Side-chain changes in a minibinder against Stage III sporulation protein AG

The target was Stage III sporulation protein AG from Clostridia, possibly a single domain of it.

Target sequence: MVAGLPVTRKNSKTAEDQNAEKTRLESRLEELLSNVEGVGEVEVIIMTGDEGNTENFSISGNNEVTGVLVAAQGAGSAVTVQNIQQAIMALFQIDANKIRIMKMK

Starting binder sequence: NNSFPGRNVNLSLELRLDIGLGVIKLAKASPKEAVKLAEKYAKELAKKYADEGKSEEDIEYAFVIMFENFAKYPSKYAILAKSFKEILEKKYN

Structure prediction before any mutation:
Amino acid sequence: MVAGLPVTRKNSKTAEDQNAEKTRLESRLEELLSNVEGVGEVEVIIMTGDEGNTENFSISGNNEVTGVLVAAQGAGSAVTVQNIQQAIMALFQIDANKIRIMKMK
Amino acid sequence: NNSFPGRNVNLSLELRLDIGLGVIKLAKASPKEAVKLAEKYAKELAKKYADEGKSEEDIEYAFVIMFENFAKYPSKYAILAKSFKEILEKKYN
């Protein structure tokens, strides 16, 4: 019998630990995107599968990105926006409609 | 045993981002240097993420997949993906 997958999320994780992990991931993506040509300062918000309710990643540890919001210096250039979008699509295998890129003032 | 290019690889987001940063940096290097660096990065990441149960081989193939994902757009990543995949096939055959 295939039991429903055990709920194997790290039982010792707290809300503070999850927030710190998310912040670290967002900082890592900001560093990556700042290496894209034409991108200066950048801030991101990463949405993961628990919020997206996807069934494809019910393994312990939520590894599916369901949305990305980006505010970036340089996002006034269509080429730079395309480069940011393409990098995020390559990294997370998500459709462009899950990515919102905004100019940072 | 996860050598299916083009399939989603179950990597933590942190590991996936480290691989992606590596891919962007490798694309700035010459193709010959990029292959050597990819092997070095994969070894380092396998140590860093040992708790996730990913071997050096798993991470090396994840680099190939990531190059292929980037290659959907600029062709330089396709050359790197092909070159690195050929090296890995010799290494693990």

All structures and binding effects were predicted from computer models of the interface, not measured.

1. Asparagine in place of the binder's Ser12, phenylalanine in place of Leu13 and phenylalanine in place of Tyr73 left predicted binding about level with the template (the best design so far, here the starting one). Loop position 12 made no steady contact either way. In helix 1, Phe13 kept leucine's contacts with target Leu25 and Val65 but lost Phe92. In helix 3, Phe73 still lay against target Gln86, suggesting that the tyrosine hydroxyl mattered little. The changes were not kept.

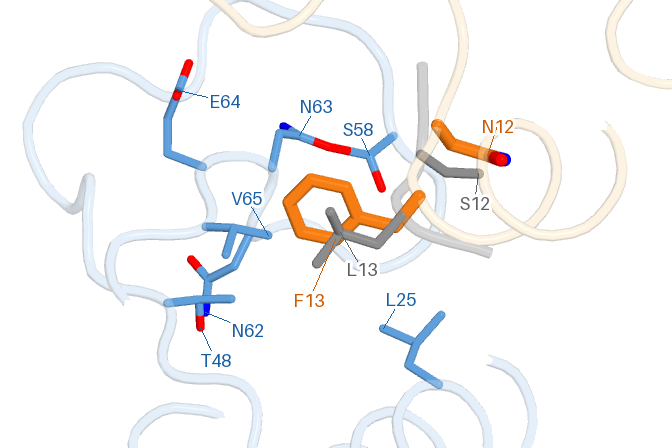
Phenylalanine for Leu13 and asparagine for Ser12 near target Leu25 and Val65, with old side chains gray, new ones orange and target residues blue. Each close-up shows one of several predicted models, with close polar atoms joined by dashes; some don't hold up in repeat predictions, and the text doesn't count them.

2. With glutamate in place of Arg16, leucine in place of Met66 and alanine in place of Phe70, the candidate was predicted to underperform the template, and it could not be placed reliably on the target. Arg16 had only grazed target Leu91 and Phe92. In helix 3, Met66 had rested on target Leu91, and Phe70 on Ala87, Ala90 and Leu91. Removing the ring may have uncovered this nonpolar patch, though the changes were not separated.

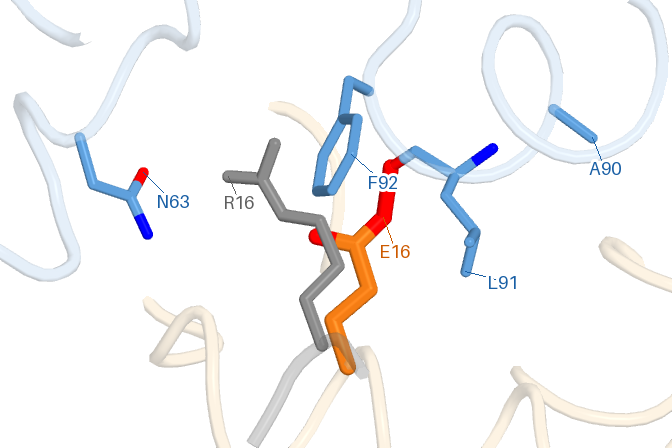
Glutamate for Arg16, with target Ala90, Leu91 and Phe92.

3. The binder was modified with alanine in place of Leu21 and serine in place of Phe70, and its predicted affinity fell. Its position on the target became uncertain. Leu21, in helix 1, had lain against target Glu31 and Leu32. Both changes shortened nonpolar side chains, so the two contacting helices probably each lost buried surface.

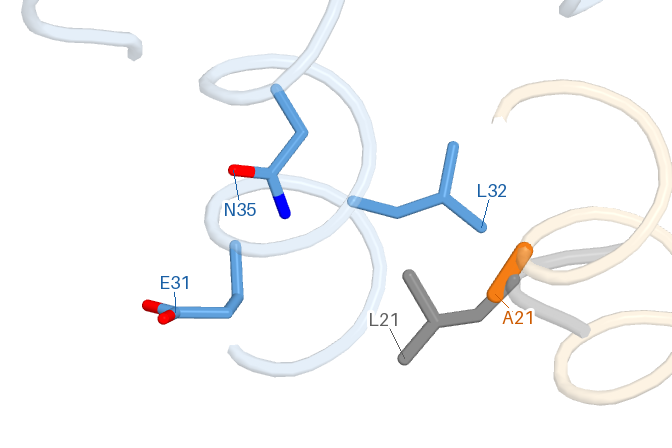
Alanine for Leu21, with target Glu31, Leu32 and Asn35.

4. The binder received tryptophan in place of Leu13 and phenylalanine in place of Asn69. Predicted binding was impaired, and no dependable complex emerged. Tryptophan may have been too large for the space among target Leu25, Val65 and Phe92. Alternatively, the cost lay in helix 3, where Asn69 had hydrogen-bonded to the backbone of target Ala90, as a phenylalanine side chain cannot.

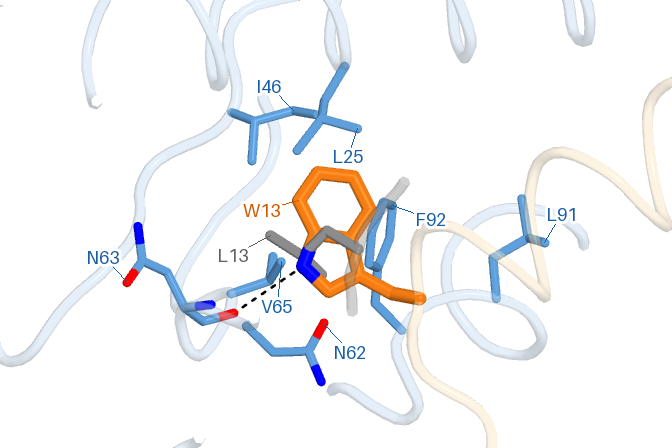
Tryptophan for Leu13, with target Leu25, Val65 and Phe92.

5. Binding with glutamate in place of Leu17 was predicted to worsen, and the binder's placement was unresolved. Leu17, in helix 1, had nestled among target Leu25, Arg28, Leu29 and Phe92. Despite the nearby arginine, this site was mostly nonpolar, and burying a carboxylate there would probably be costly.

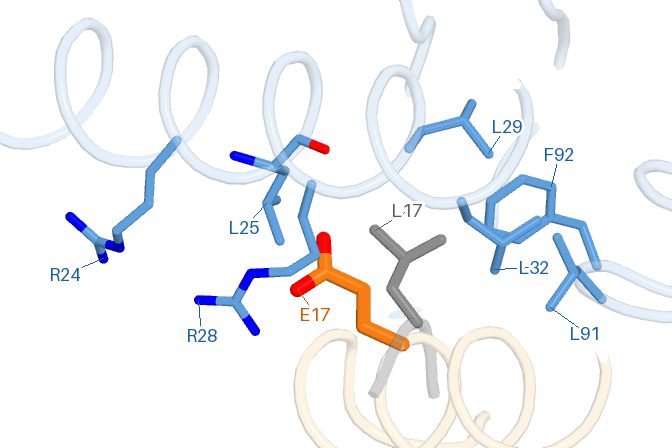
Glutamate for Leu17, laid onto the template's pose, with target Leu25, Arg28, Leu29 and Phe92.

6. The next candidate had serine in place of Asp18 and leucine in place of Phe70. Its predicted affinity was lower, and its binding mode uncertain. Serine could not reproduce the salt bridge from Asp18, in helix 1, to target Arg28. Leucine kept position 70 nonpolar but may have covered less than the ring had. All three replacements of Phe70 had fared worse, though always alongside other changes.

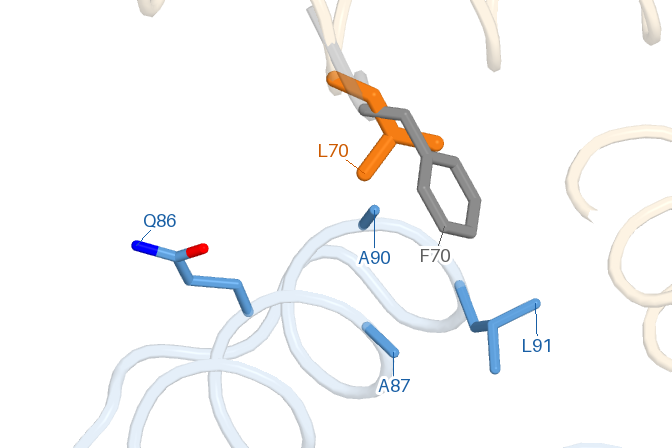
Leucine for Phe70, laid onto the template's pose, with target Ala87, Ala90 and Leu91.

7. Asparagine in place of Leu11 and proline in place of Asp18 left a weaker predicted binder with no well-defined position on the target. Leu11, in the loop before helix 1, had made no steady contact. Proline was the likelier cause, since it removed the charge paired with target Arg28 and, lacking a backbone NH, tends to disrupt helices.

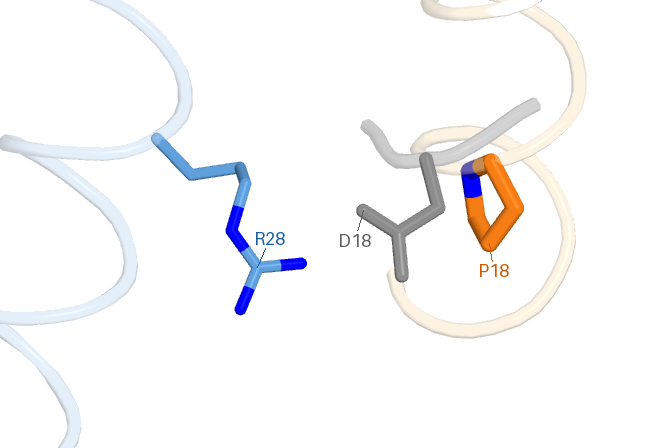
Proline for Asp18, laid onto the template's pose, with target Arg28.

8. With tyrosine in place of Leu17, the candidate was expected to bind less well than the template, and the modelled complex was unreliable. The site bounded by target Leu25, Leu29 and Phe92 had now disfavored both a charge and a hydroxyl-bearing ring, which suggested a preference for a compact, nonpolar side chain.

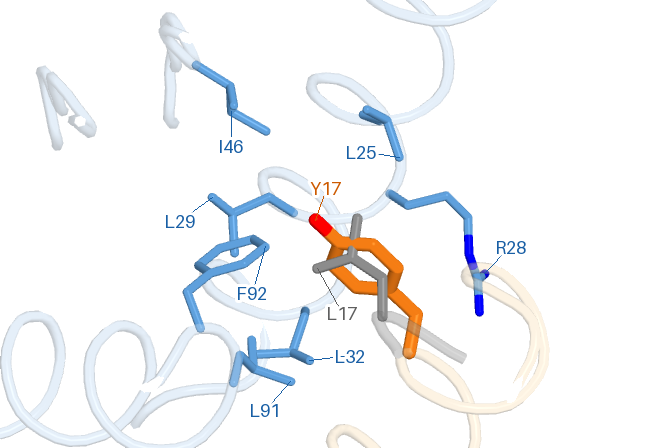
Tyrosine for Leu17, with target Leu25, Leu29 and Phe92.

9. The binder was modified with isoleucine in place of Arg16, and its predicted affinity rose. Where arginine had brushed target Leu91 and Phe92 from helix 1, isoleucine rested against Phe57, in a target loop. Two backbone-to-backbone hydrogen bonds also appeared, from binder Leu11 to target Phe57 and from binder Leu13 to target Thr54, against which Leu13 now also lay. A nonpolar partner for Phe57 plausibly helped settle that loop against the binder, as neither arginine nor glutamate would be likely to do. This candidate became the template.

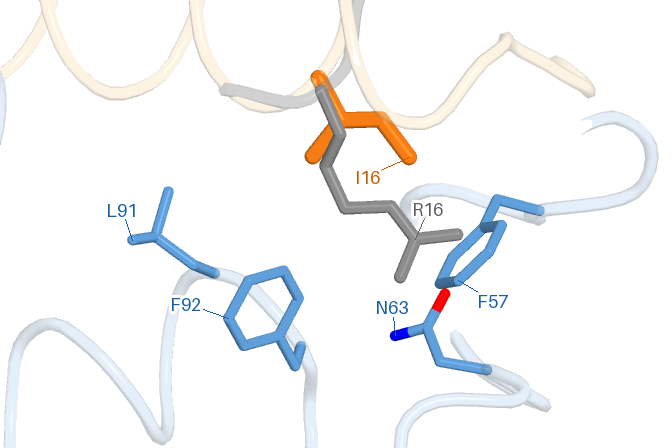
Isoleucine for Arg16, with target Phe57, Leu91 and Phe92.

10. The binder received tryptophan in place of Leu17 and tyrosine in place of Lys72. Predicted binding was severely impaired, and no trustworthy arrangement was found. Lys72 had made only glancing contact with target Gln93. Given the earlier single changes at position 17, crowding by tryptophan near target Leu29 and Phe92 seemed the more probable cause.

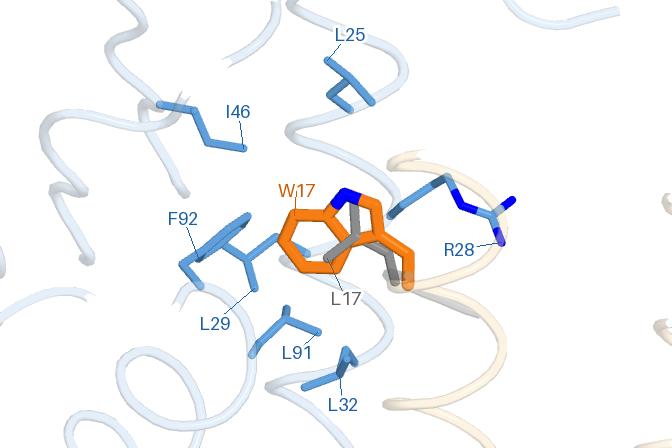
Tryptophan for Leu17, with target Leu25, Leu29 and Phe92.

11. Binding with lysine in place of both Asn10 and Leu37 was predicted to improve. In the binder's loop, Asn10 had skimmed target Phe57 and Ser58, whereas the longer lysine lay against Asn56. Position 37, in helix 2, made no steady contact in either form. Binder Ile19 gained contact with target Ile59, while binder Leu21, Tyr49 and Tyr73 lost their links to target Asn35, Arg28 and Met89, respectively. These mixed shifts did not clearly explain the gain. Both lysines were carried into the new template.

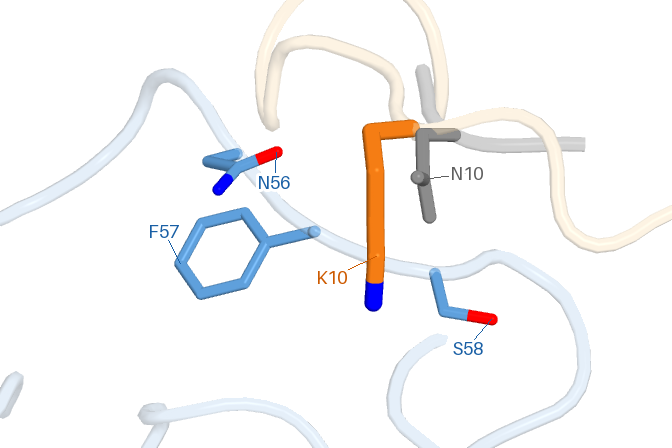
Lysine for Asn10, with target Asn56, Phe57 and Ser58.

12. This candidate had phenylalanine in place of Leu11, aspartate in place of Glu14 and glutamate in place of Met66. Its predicted affinity was far lower, and its placement doubtful. Leu11 and Met66 had both come to rest on target Ile59, with Met66 also touching Leu91, a poor setting for a charge. In helix 1, Glu14 had formed a salt bridge with target Arg24, which the shorter aspartate might not reach. Any of the three could have contributed.

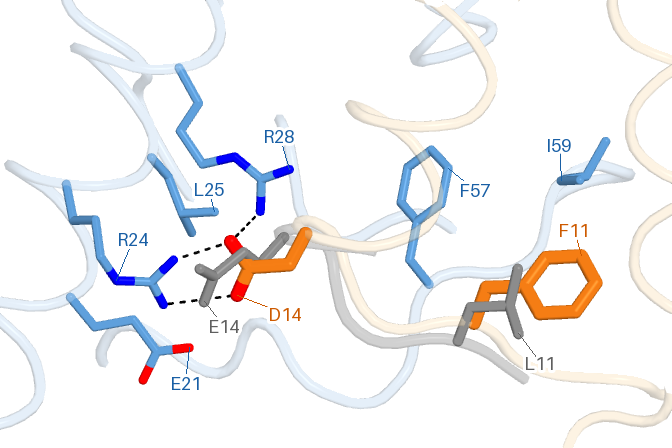
Phenylalanine for Leu11 and aspartate for Glu14, with target Arg24, Phe57 and Ile59.

13. Isoleucine in place of Val9 and aspartate in place of both Tyr61 and Pro74 left a much stronger predicted binder. Val9 had only loosely approached target residues 57 to 59, whereas Ile9 formed a backbone-to-backbone hydrogen bond with Ile59, extending the pairing between the two loops. Any effect of the side chain on that bond was presumably indirect. Neither Asp61, in helix 3, nor Asp74, in a loop, touched the target steadily. Binder Tyr73 gained contacts with target Met89 and Ala90, and binder Ile19 lost target Ile59. No change could be credited alone, and all three entered the template.

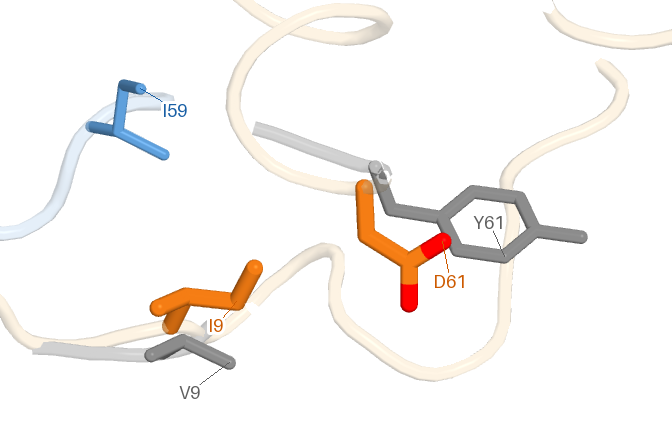
Isoleucine for Val9 and aspartate for Tyr61, with target Ile59.

14. With aspartate in place of Ile19, arginine in place of Lys25 and isoleucine in place of Ala62, the candidate was predicted to fall far below the template, and it had no reliable docked position. Binder Lys25 had formed a salt bridge with target Glu31 and touched Asn35; arginine preserved its charge. Ile19 and Ala62 had lain at the fringe of target Ile59, so added charge or bulk there may have disturbed the paired loops or the binder's own fold.

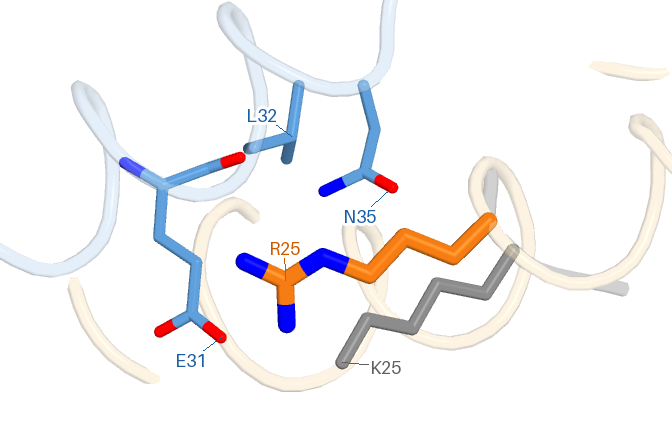
Arginine for the binder's Lys25, laid onto the template's pose, with target Glu31, Leu32 and Asn35.

15. The binder was modified with serine in place of Lys10 and tyrosine in place of Ile87, and its predicted affinity held steady. Serine traded lysine's contacts with target Asn56 and Ser58 for a hydrogen bond to Asn56, suggesting that a positive charge was not essential there. Binder position 87, in helix 4, stayed clear of the target, and binder Lys28 lost its hydrogen bond to the backbone of target Asn35. The template was retained.

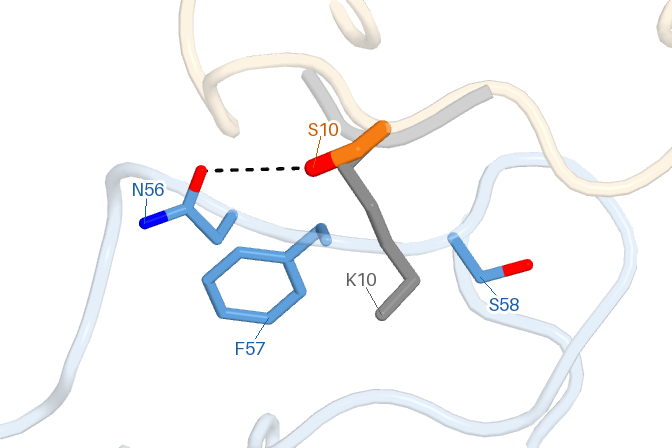
Serine for Lys10, with target Asn56, Phe57 and Ser58.

16. The binder received arginine in place of both Leu11 and Asn69, and phenylalanine in place of Tyr73. No net effect on binding was predicted, although the binder shifted on the target. Arg11 lay against target Phe57 but lost the backbone bond to it and the contact with Ile59. Arg69 kept a hydrogen bond to the backbone of target Ile59 and moved another from Ala90 to Leu91, while Phe73 lost Ala90. Binder Leu13 let go of target Thr54, but binder Ser12 and Leu15 gained contact with target Phe57. Gains and losses apparently balanced, and the template stood.

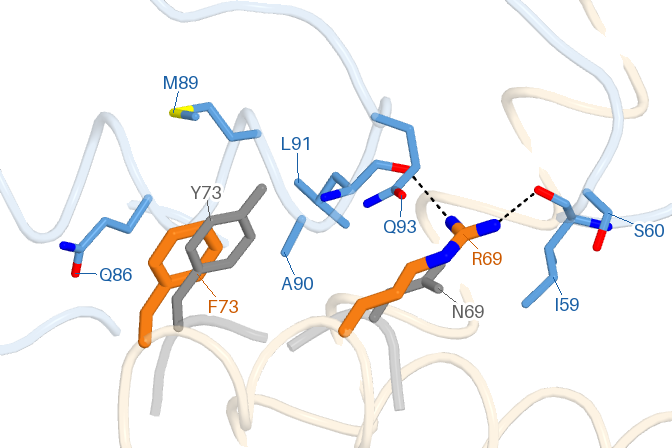
Arginine for Asn69 and phenylalanine for Tyr73, with target Ile59, Gln86, Met89, Ala90 and Leu91.

17. Binding with phenylalanine in place of Ile9 and lysine in place of Leu13 was predicted to worsen sharply. Phe9 touched target Ile59 but lacked the backbone hydrogen bond. Lys13 formed a salt bridge with target Glu21 and stayed near Leu25 and the loop, but gave up Val65 and Phe92. Binder Leu17 also lost contact with target Leu29. The new ion pair probably could not offset the lost nonpolar contacts and loop pairing, and the changes were not kept.

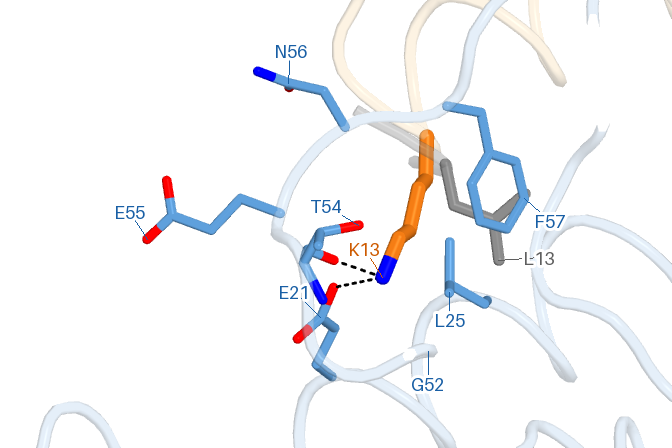
Lysine for Leu13, with target Glu21, Leu25, Thr54 and Phe57.

The best design was candidate 13, predicted to bind far better than the start. It carried Ile9, Lys10, Ile16, Lys37, Asp61 and Asp74.

Final binder sequence: NNSFPGRNIKLSLELILDIGLGVIKLAKASPKEAVKKAEKYAKELAKKYADEGKSEEDIEDAFVIMFENFAKYDSKYAILAKSFKEILEKKYN

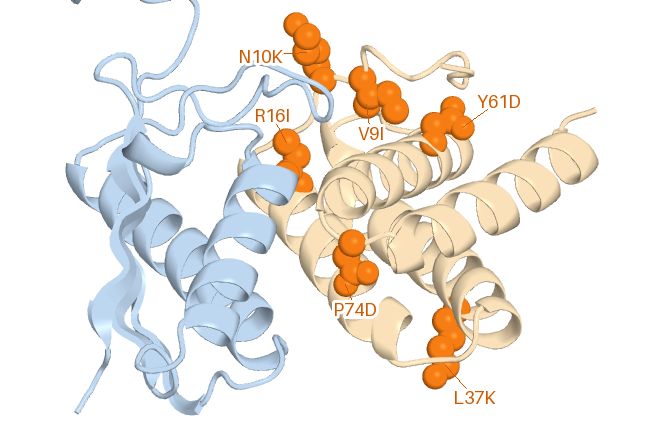
The whole final complex, with the target pale blue, the binder pale orange and side chains that differ from the start as orange spheres.

The predictions favored a nonpolar face on binder helix 1, with Leu13, Leu17 and Leu21 covering target Leu25, Leu29, Leu32, Val65 and Phe92. The evidence was clearest at position 17, where leucine outperformed glutamate and tyrosine in single changes. Position 13 appeared to tolerate phenylalanine, but candidates with tryptophan or lysine there fared worse. Along the edge of this face, binder Glu14, Asp18 and Lys25 supplied charges complementary to target Arg24, Arg28 and Glu31.

They also favored engaging the target loop from Thr54 to Ser60, through backbone hydrogen bonds from binder positions 9, 11 and 13 and a nonpolar side chain at position 16 against target Phe57. Isoleucine at 16 was the only gain traced to one change. Position 10 accepted either lysine or serine.

On helix 3, the preferred designs kept nonpolar Met66 and aromatic Phe70 over target Ala87, Ala90 and Leu91, a hydrogen-bond donor at position 69 and an aromatic ring at 73, although these preferences came from combined changes. Overall, the predictions argued against putting charges into nonpolar contacts, enlarging Leu17, shrinking Leu21 or Phe70, placing proline within helix 1, and giving up the salt bridges.